# Designing a minibinder for a Taibaiella nuclear transport factor 2 family protein

The target is a nuclear transport factor 2 family protein from Taibaiella.

Target sequence: MKESIAQFFDDYARRFNESLPGGVVDIEKTAACFAASFIESNPNKIICTKNDEAFKASIPHGFEYYRSIGLQSMKICSKAITILDDFHALVKVHWQSLYIKKEGNKMELGFDIHYMVRRENNQIQIFSYTSGDEQEFLEKHGLVPYK

Starting binder sequence: MVDVKEMKLLIEYAQRKADDDPELQRDLEELEDVLDRHPKYIPVDNPDFQEALRKVAPKAKKYSAAFAYLFRFPLQ

Predicted complex (target, then binder):
């Protein structure tokens, strides 16, 4: 189970990075990483999201936003996998992002996301995750749309 | 030109993220009402569309810049 969860996150990261250069975003495979309903939580708010056409419509715009602030890559530095039972795991992923700022300077930023995943019939899906305050983090480091 | 169907999907997504903000909900409903007057496309410079966007974009930013970016069409 740990090995398949580790591979799921490696594939998730690979697909994320393939979507950054502005080519075709594989919306269906990206959305398939998430359960039919999932919970996002950060220091400001809990958000309940349905994995439907509205969520799928938002996916390309999320990548456009990250491109607009100069995101070049999002690499997994480490995964800490805690098996909770036969169906569930907690996964702490330490991400390292690389940005090129509007001025041309490179910036590398690390952050953690804690994911809750469920495995059923050899399919792994994220049904919850927590993160820091992304808005505050990006503003603190001067990551704004190039416009 | 803005695709009305896609914009309505983004409004639906935004309404879920801002489910506890009645002022933003009303502004998103107003934006949707403007879009309902157009069958497939609305010009980005349509005055009613621009006015509705001006109400939504600042409120969306309090959640995140990425969320506000959903409504990034040029404000005049």
């Amino acid at each position: 189970m740990k090995e398949s969860i580790a591979q799921f996150f490696d594939d998730y990261a690979r697909r994320f990075n393939e979507s950054l250069p502005g080519g075709v975003v594989d919306i269906e495979k990206t959305a398939a990483c998430f359960a039919a309903s999932f919970i996002e939580s950060n220091p400001n708010k809990i958000i309940c999201t349905k994995n439907d056409e509205a969520f799928k419509a938002s996916i390309p715009h999320g990548f456009e936003y990250y491109r607009s602030i100069g995101l070049q890559s999002m690499k997994i530095c480490s995964k800490a996998i805690t098996i909770l039972d036969d169906f569930h795991a907690l996964v702490k992923v330490h991400w390292q992002s690389l940005y090129i700022k509007k001025e041309g300077n490179k910036m590398e930023l690390g952050f953690d996301i804690h994911y809750m995943v469920r495995r059923e019939n050899n399919q792994i899906q994220i049904f919850s995750y927590t993160s820091g305050d992304e808005q505050e983090f990006l503003e603190k480091h001067g990551l704004v749309p190039y416009k | 030109m803005v695709d009305v169907k896609e914009m309505k999907l983004l409004i639906e997504y935004a309404q879920r993220k801002a489910d506890d903000d009645p002022e933003l909900q009303r502004d998103l409903e107003e934006l949707e009402d403007v879009l309902d007057r157009h069958p497939k496309y609305i010009p980005v410079d349509n005055p009613d569309f621009q006015e509705a966007l001006r109400k939504v974009a600042p409120k969306a930013k309090k959640y995140s810049a990425a969320f506000a970016y959903l409504f990034r069409f040029p404000l005049q």

Nothing here is measured in the laboratory: all structures and effects on binding are computed predictions.

## Helix 1 and the adjoining loop

Design 1 introduces E12A into the starting binder and is predicted to leave the stability of the complex about the same. In binder helix 1, E12 rests against target A54 and lies near the negative charge of target D52. Alanine removes the like charge but only grazes A54, so the two effects may cancel, or both may be minor. The starting binder remains the running best.

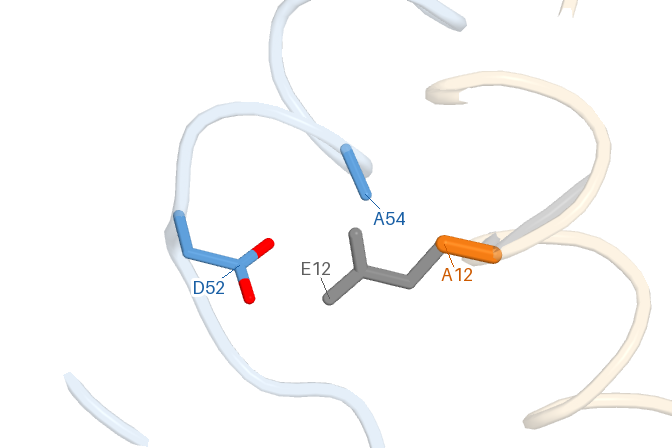
E12A beside target D52 and A54, with the old side chain in gray, the new one in orange and target residues in blue. Here and below, any dashes link polar atoms that lie close in one sampled model; the text counts only contacts that most of the models share.

Design 2 combines L10I and K17R, and the pair is predicted to stabilize the complex. Both sit in helix 1 and keep their partners. I10 lies against target A57, S58 and H61, while R17 forms a salt bridge with target E40 and leans on target I47. Isoleucine may fit more closely, or arginine's broad guanidinium group may pair better with the carboxylate, but neither mutation can be credited alone. Both are carried forward in the new running best.

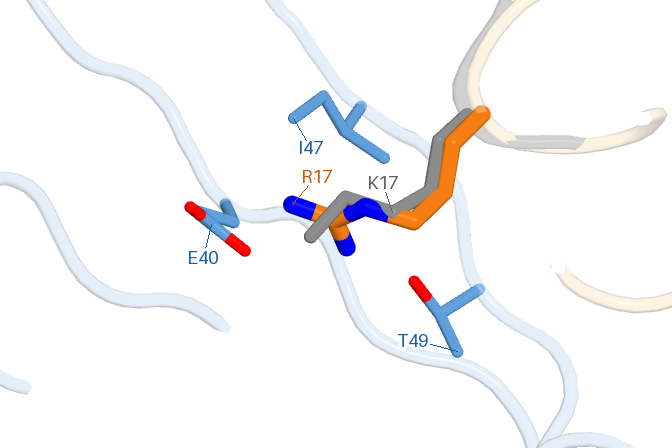
K17R with target E40, I47 and T49.

With L9I and R17I, design 3 is predicted to destabilize the complex severely. Binder L9 spans target E53, A54 and A57, whereas isoleucine reaches only A54. I17 still touches target I47 and makes a backbone hydrogen bond with target K45, but it cannot form the salt bridge to E40. Either loss could matter, and a new backbone hydrogen bond between binder K61 and target Q135 does not appear to compensate. Both mutations are discarded.

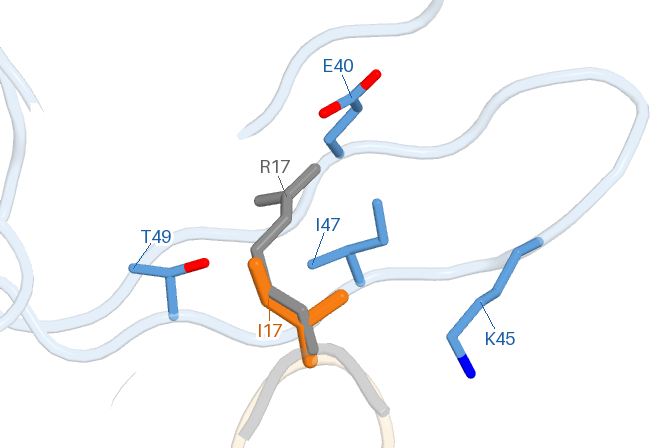
R17I with target E40, K45, I47 and T49.

In design 4, D20I is predicted to destabilize the complex greatly. D20, in the loop after helix 1, forms a salt bridge with target K45, while isoleucine finds no lasting partner. Distant contacts change too: binder Y69 leaves target E64, Y65 and S68, although binder K5, K62 and A68 gain contacts. The charge pair may therefore help to position the whole binder. D20 is retained.

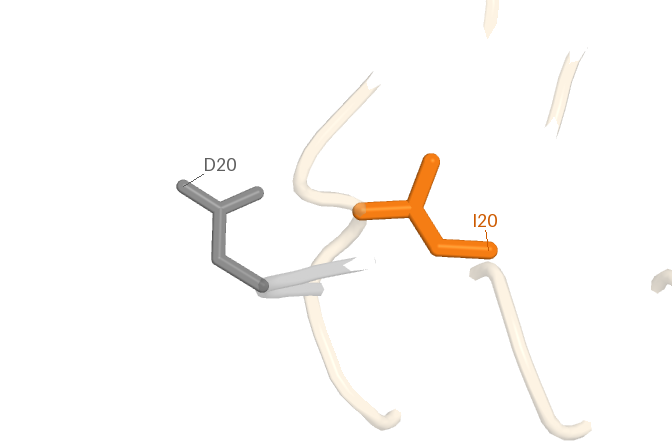
D20I, with the old binder laid onto the new pose and no target residue near enough to draw.

Design 5 makes the single mutation L9V, and a large destabilization is predicted. Like isoleucine, valine keeps target A54 but loses E53 and A57. Both residues branch at the beta carbon, close to the backbone, whereas leucine branches farther out and is better suited to a helix. Leucine's shape and reach seem to matter beyond simple hydrophobicity, and design 2 remains the running best.

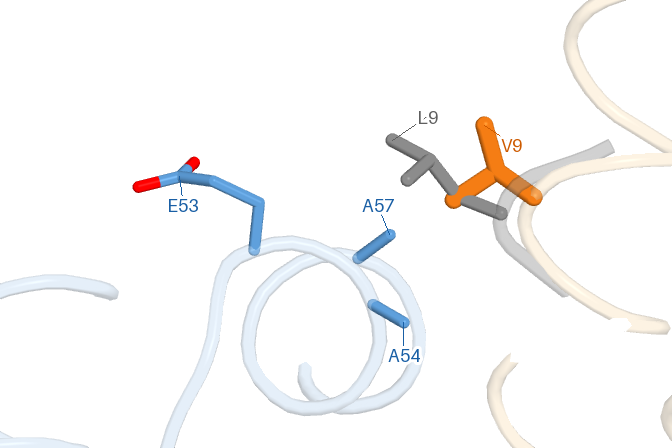
L9V with target E53, A54 and A57.

## Helix 4, the tail and helix 3

Design 6 carries A66K, which is predicted to stabilize the complex. In binder helix 4, A66 touches only target Y65. Lysine keeps this contact, extends to target Y66 and hydrogen-bonds to it. Its hydrocarbon stem and polar tip plausibly suit tyrosines, which offer both a ring surface and a hydroxyl group. This becomes the running best, carrying L10I, K17R and A66K.

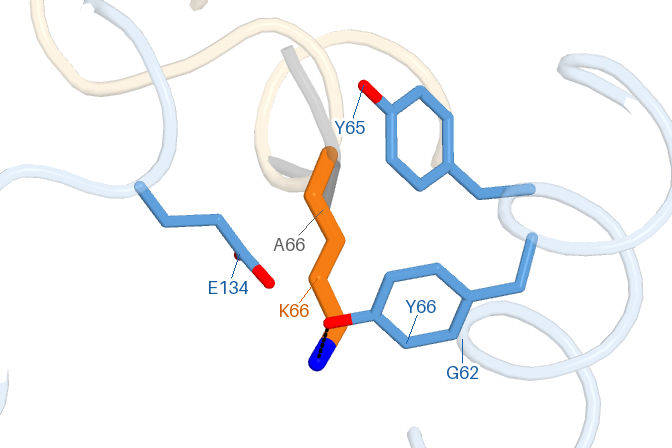
A66K with target G62, Y65, Y66 and E134.

The mutation in design 7, P74F, has little predicted effect on stability. P74 lies in the binder's C-terminal tail and has no persistent target contact. Phenylalanine reaches target H61, while binder F73 gains target E64 and binder Y69 gains target P145. Why these additions bring no benefit is unclear from the contacts, and the mutation is not kept.

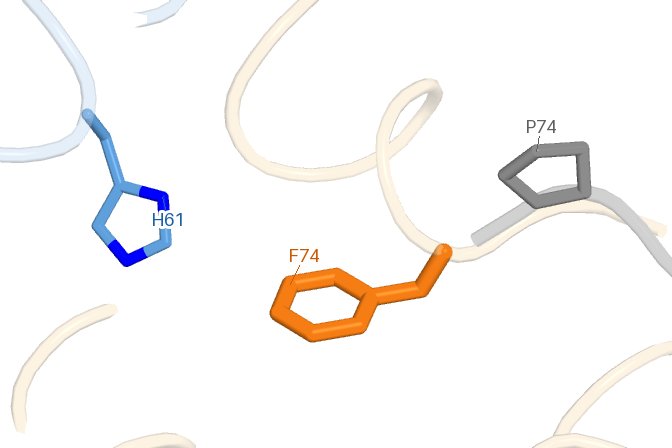
P74F near target H61, with the old binder laid onto the new pose.

Design 8 pairs F73V with P74F, and the complex is predicted to be about as stable as with the running best. Neither tail position holds a consistent target contact before or after the change. F74 does not settle on target H61 here, which suggests that this interaction is easily lost. Neither mutation is carried forward.

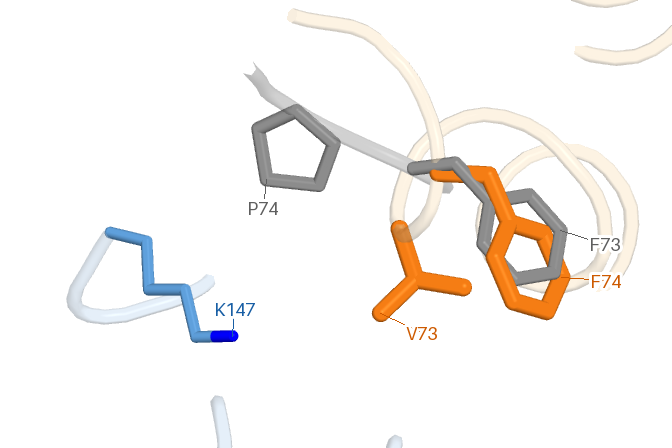
F73V and P74F with target K147.

For Y69N, in design 9, the prediction is essentially unchanged stability. The tyrosine in binder helix 4 covers target E64, Y65 and S68, whereas the smaller asparagine touches only Y65. The ring's extra coverage apparently contributes little, a reminder that a broad contact need not be an important one. Y69 stays in the running best.

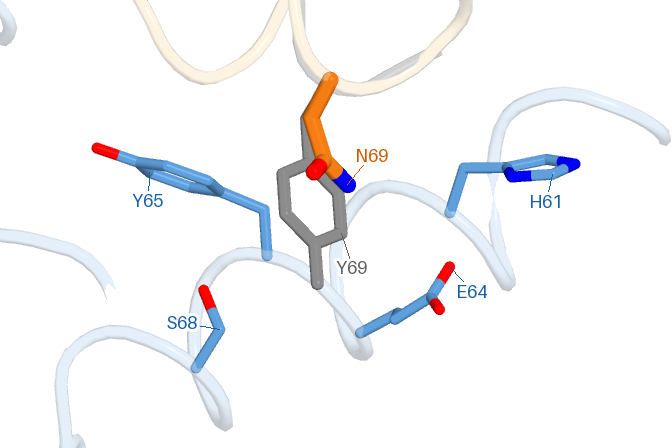
Y69N with target H61, E64, Y65 and S68.

Design 10 places P47L in binder helix 3 and is predicted neither to stabilize nor to destabilize the complex appreciably. Neither proline nor leucine engages the target, so the new hydrophobic side chain has no target surface to cover. Design 6 remains the running best.

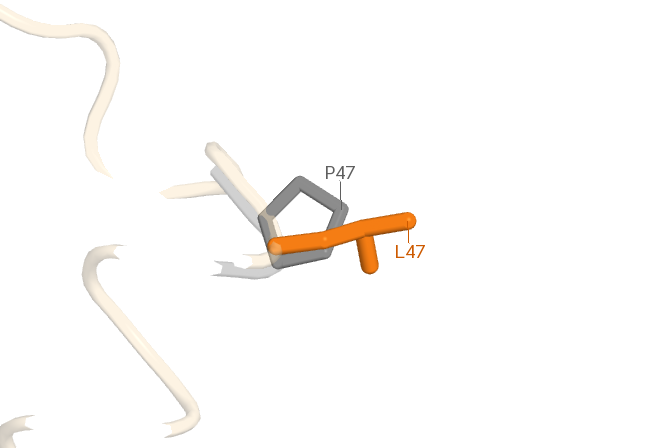
P47L, with no target residue near enough to draw.

## Binder positions 9 and 72

Design 11 introduces L9E, which is predicted to destabilize the complex. Glutamate keeps target E53 and A54 and hydrogen-bonds to the A54 backbone, and binder I10 picks up target S58. However, position 9 loses target A57 and now brings a negative charge near E53. Glutamate's longer reach may explain why the penalty is milder than with valine, but leucine is retained.

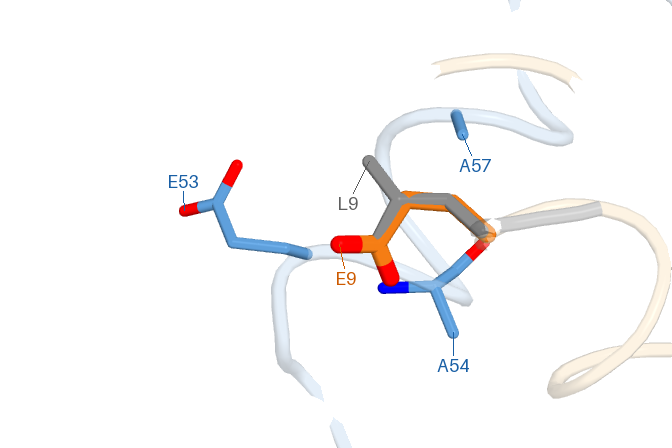
L9E with target E53, A54 and A57.

In design 12, R72E is predicted to stabilize the complex. R72, in binder helix 4, hydrogen-bonds to target H61 and forms a salt bridge with target E64. Glutamate gives up both and makes no sustained target contact. Elsewhere, binder I10 gains target S58, binder Y69 gains target P145, and binder L75 gains target P60. The local contacts do not explain the improvement, but removing arginine may let the neighbouring tail settle more closely. R72E joins L10I, K17R and A66K in the running best.

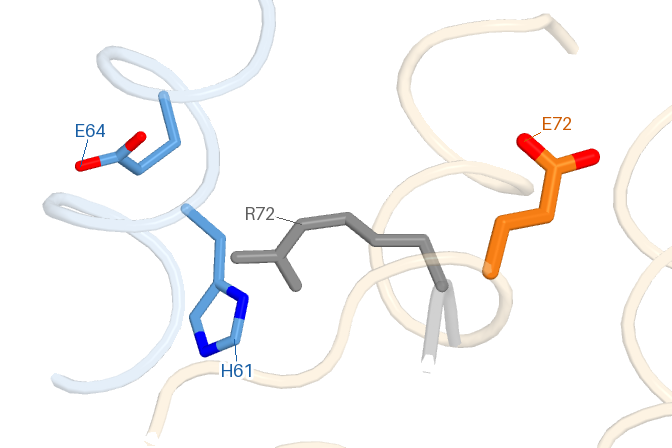
R72E with target H61 and E64.

Design 13 applies L9V to this running best, and it is predicted to destabilize the complex strongly. Valine again touches only target A54. Binder I10 also loses target S58 and binder L75 loses target P60, although binder K66 gains target G62. The same outcome in two backgrounds supports the inference that leucine's reach is important. L9 stays.

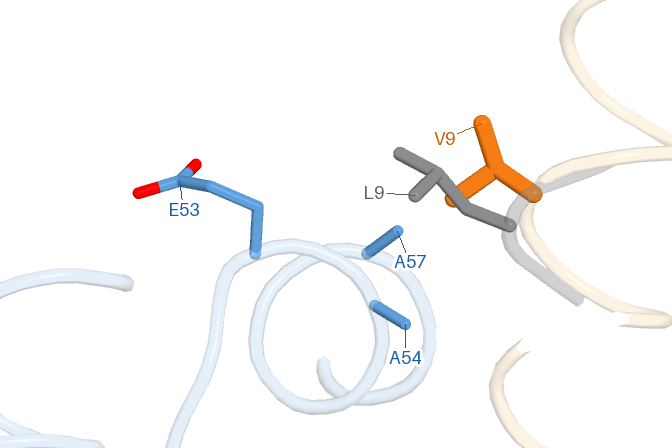
L9V in the R72E background, with target E53, A54 and A57.

## Contacts near target Q135 and along helix 1

A65S, in design 14, leaves the predicted stability much as it was. Binder A65, at the start of helix 4, sits against target Y65 and makes a backbone hydrogen bond with target Q135. Serine preserves both and adds another hydrogen bond to Q135. Such a bond may merely replace one made with water, giving little net gain. The mutation is not adopted.

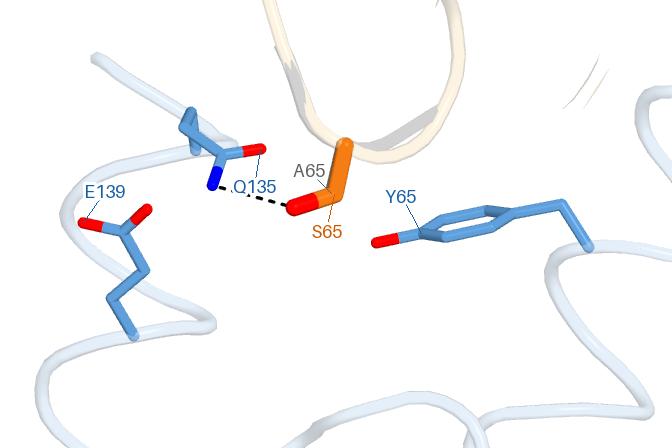
A65S with target Y65, Q135 and E139.

Design 15 carries S64E, and the complex is predicted to be destabilized by a wide margin. S64, in the binder loop before helix 4, nestles against target Q135. Glutamate loses that contact and approaches target E134. Repulsion between the carboxylates is a likely cause, perhaps compounded by the larger side chain. Serine is retained.

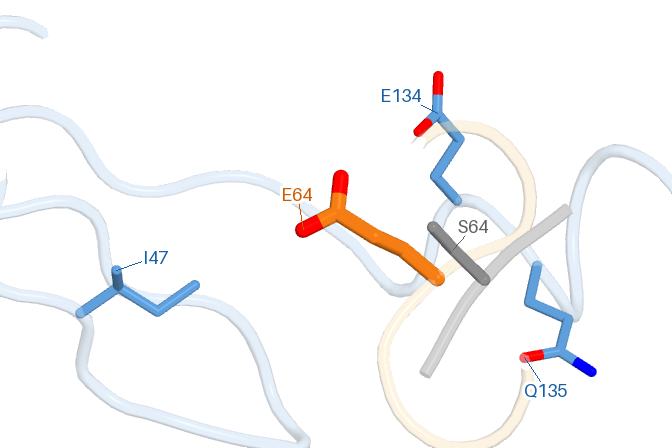
S64E with target I47, E134 and Q135.

With R17E, design 16 is predicted to destabilize the complex sharply. Glutamate still contacts target I47 and hydrogen-bonds to target T49, but the salt bridge to target E40 is gone. Binder E6, K66 and L70 gain contacts, while binder Y69 loses target P145 and binder L75 loses target P60 and H61. Lysine and arginine both pair with E40, and both designs without that pairing fare poorly, suggesting that position 17 needs a positive charge. R17 stays.

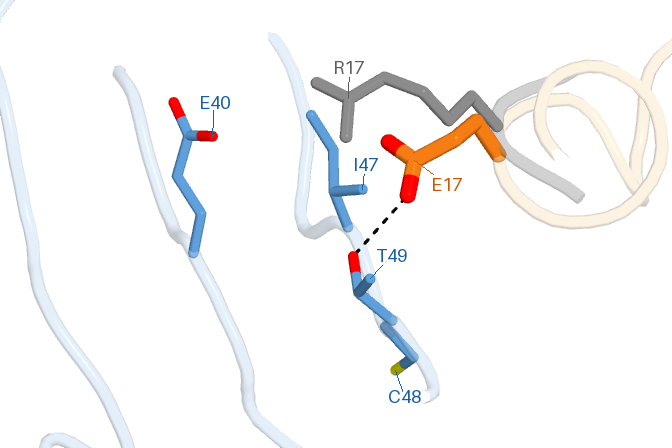
R17E with target E40, I47, C48 and T49.

Design 17 makes the mutation S64T, with no appreciable change predicted. Threonine lies against target Q135 just as serine does. Read alongside S64E, this suggests that the site accepts a small, neutral side chain, with room for an extra methyl group but no reward for it. Design 12 remains the running best.

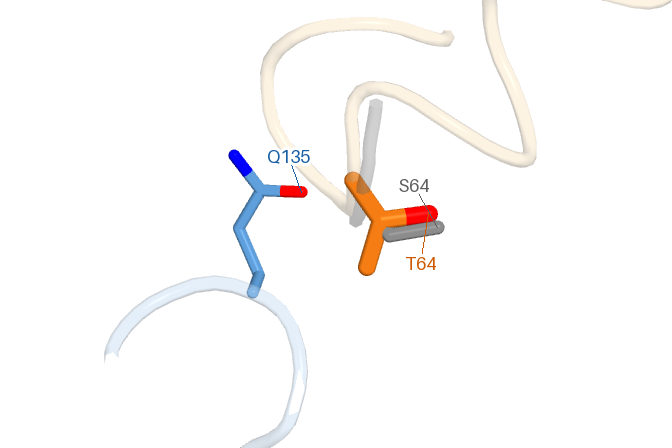
S64T with target Q135.

For E12F, in design 18, the prediction is a large destabilization of the complex. Phenylalanine leaves the old neighbours, target D52 and A54, for target F55 and S58, and the binder shifts on the target. Binder D19 gains a salt bridge with target K45, but binder Y69 loses target P145 and binder L75 loses target P60 and H61. Since alanine is tolerated here, the ring's bulk is a likelier cause than the missing charge. E12 is retained.

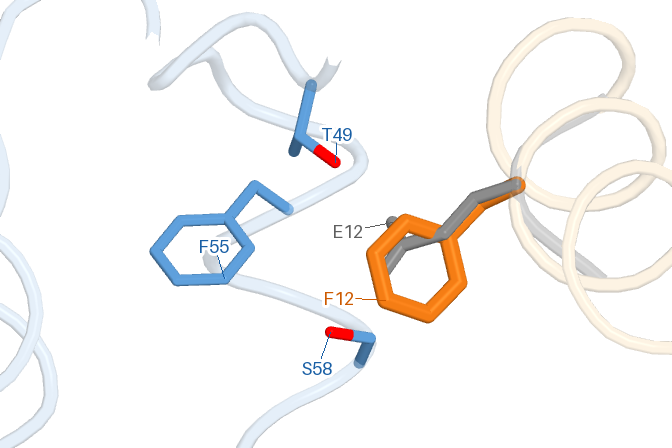
E12F with target T49, F55 and S58, with the old binder laid onto the new pose.

Design 19 combines E6I and P74F, which together are predicted to destabilize the complex. E6, in binder helix 1, only brushes target A57, and isoleucine makes no regular contact. F74 reaches target H61 and binder F73 reaches target E64, but binder L75 loses target P60 and H61, and binder I10 loses target S58. F74 may displace L75, or E6I may disturb helix 1. P74F alone is neutral in design 7, but that binder lacks R72E, so the cause remains unresolved. Neither mutation is kept.

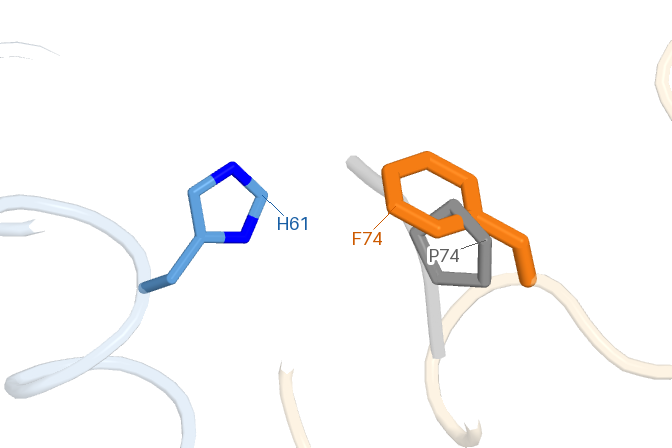
P74F with target H61.

## What this target wants from a binder

The best design overall is design 12, carrying L10I, K17R, A66K and R72E. It is predicted to form a far more stable complex than the starting binder, and its interface is modelled with confidence.

Final binder sequence: MVDVKEMKLIIEYAQRRADDDPELQRDLEELEDVLDRHPKYIPVDNPDFQEALRKVAPKAKKYSAKFAYLFEFPLQ

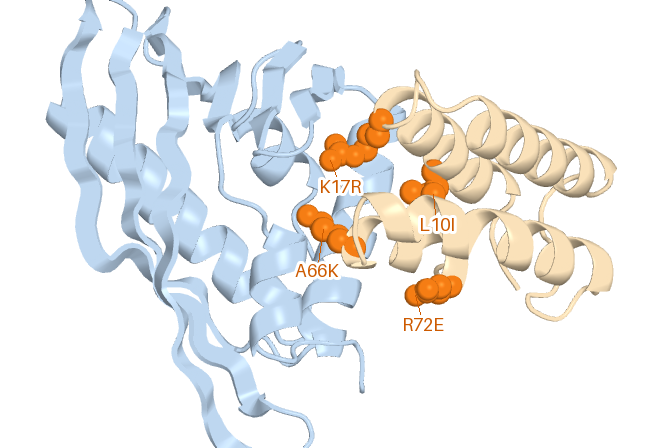
The whole final complex, with the target in pale blue, the binder in pale orange and the side chains that differ from the start as orange spheres.

Along binder helix 1, the predictions favor leucine at position 9, spanning target E53, A54 and A57, and an aliphatic side chain at 10 against target A57, S58 and H61. They also favor complementary charges: a positive residue at 17 for target E40, and aspartate at 20 for target K45. Binder Y13 covers target A54, F55 and S58, and binder R16 pairs with target D52, but neither is tested by mutation.

Around helix 4, the predictions favor small, neutral residues at binder positions 64 and 65 beside target Q135, and lysine at 66 to reach target Y65 and Y66. Glutamate is preferred to arginine at 72, possibly because it helps binder L75 settle against the target helix bearing P60 and H61. The substitutions tried at binder positions 47 and 69 make little difference.

The predictions argue against beta-branched or acidic residues at position 9, a bulky ring at 12, loss of the charge pairs at 17 and 20, and a negative charge at 64 near target E134.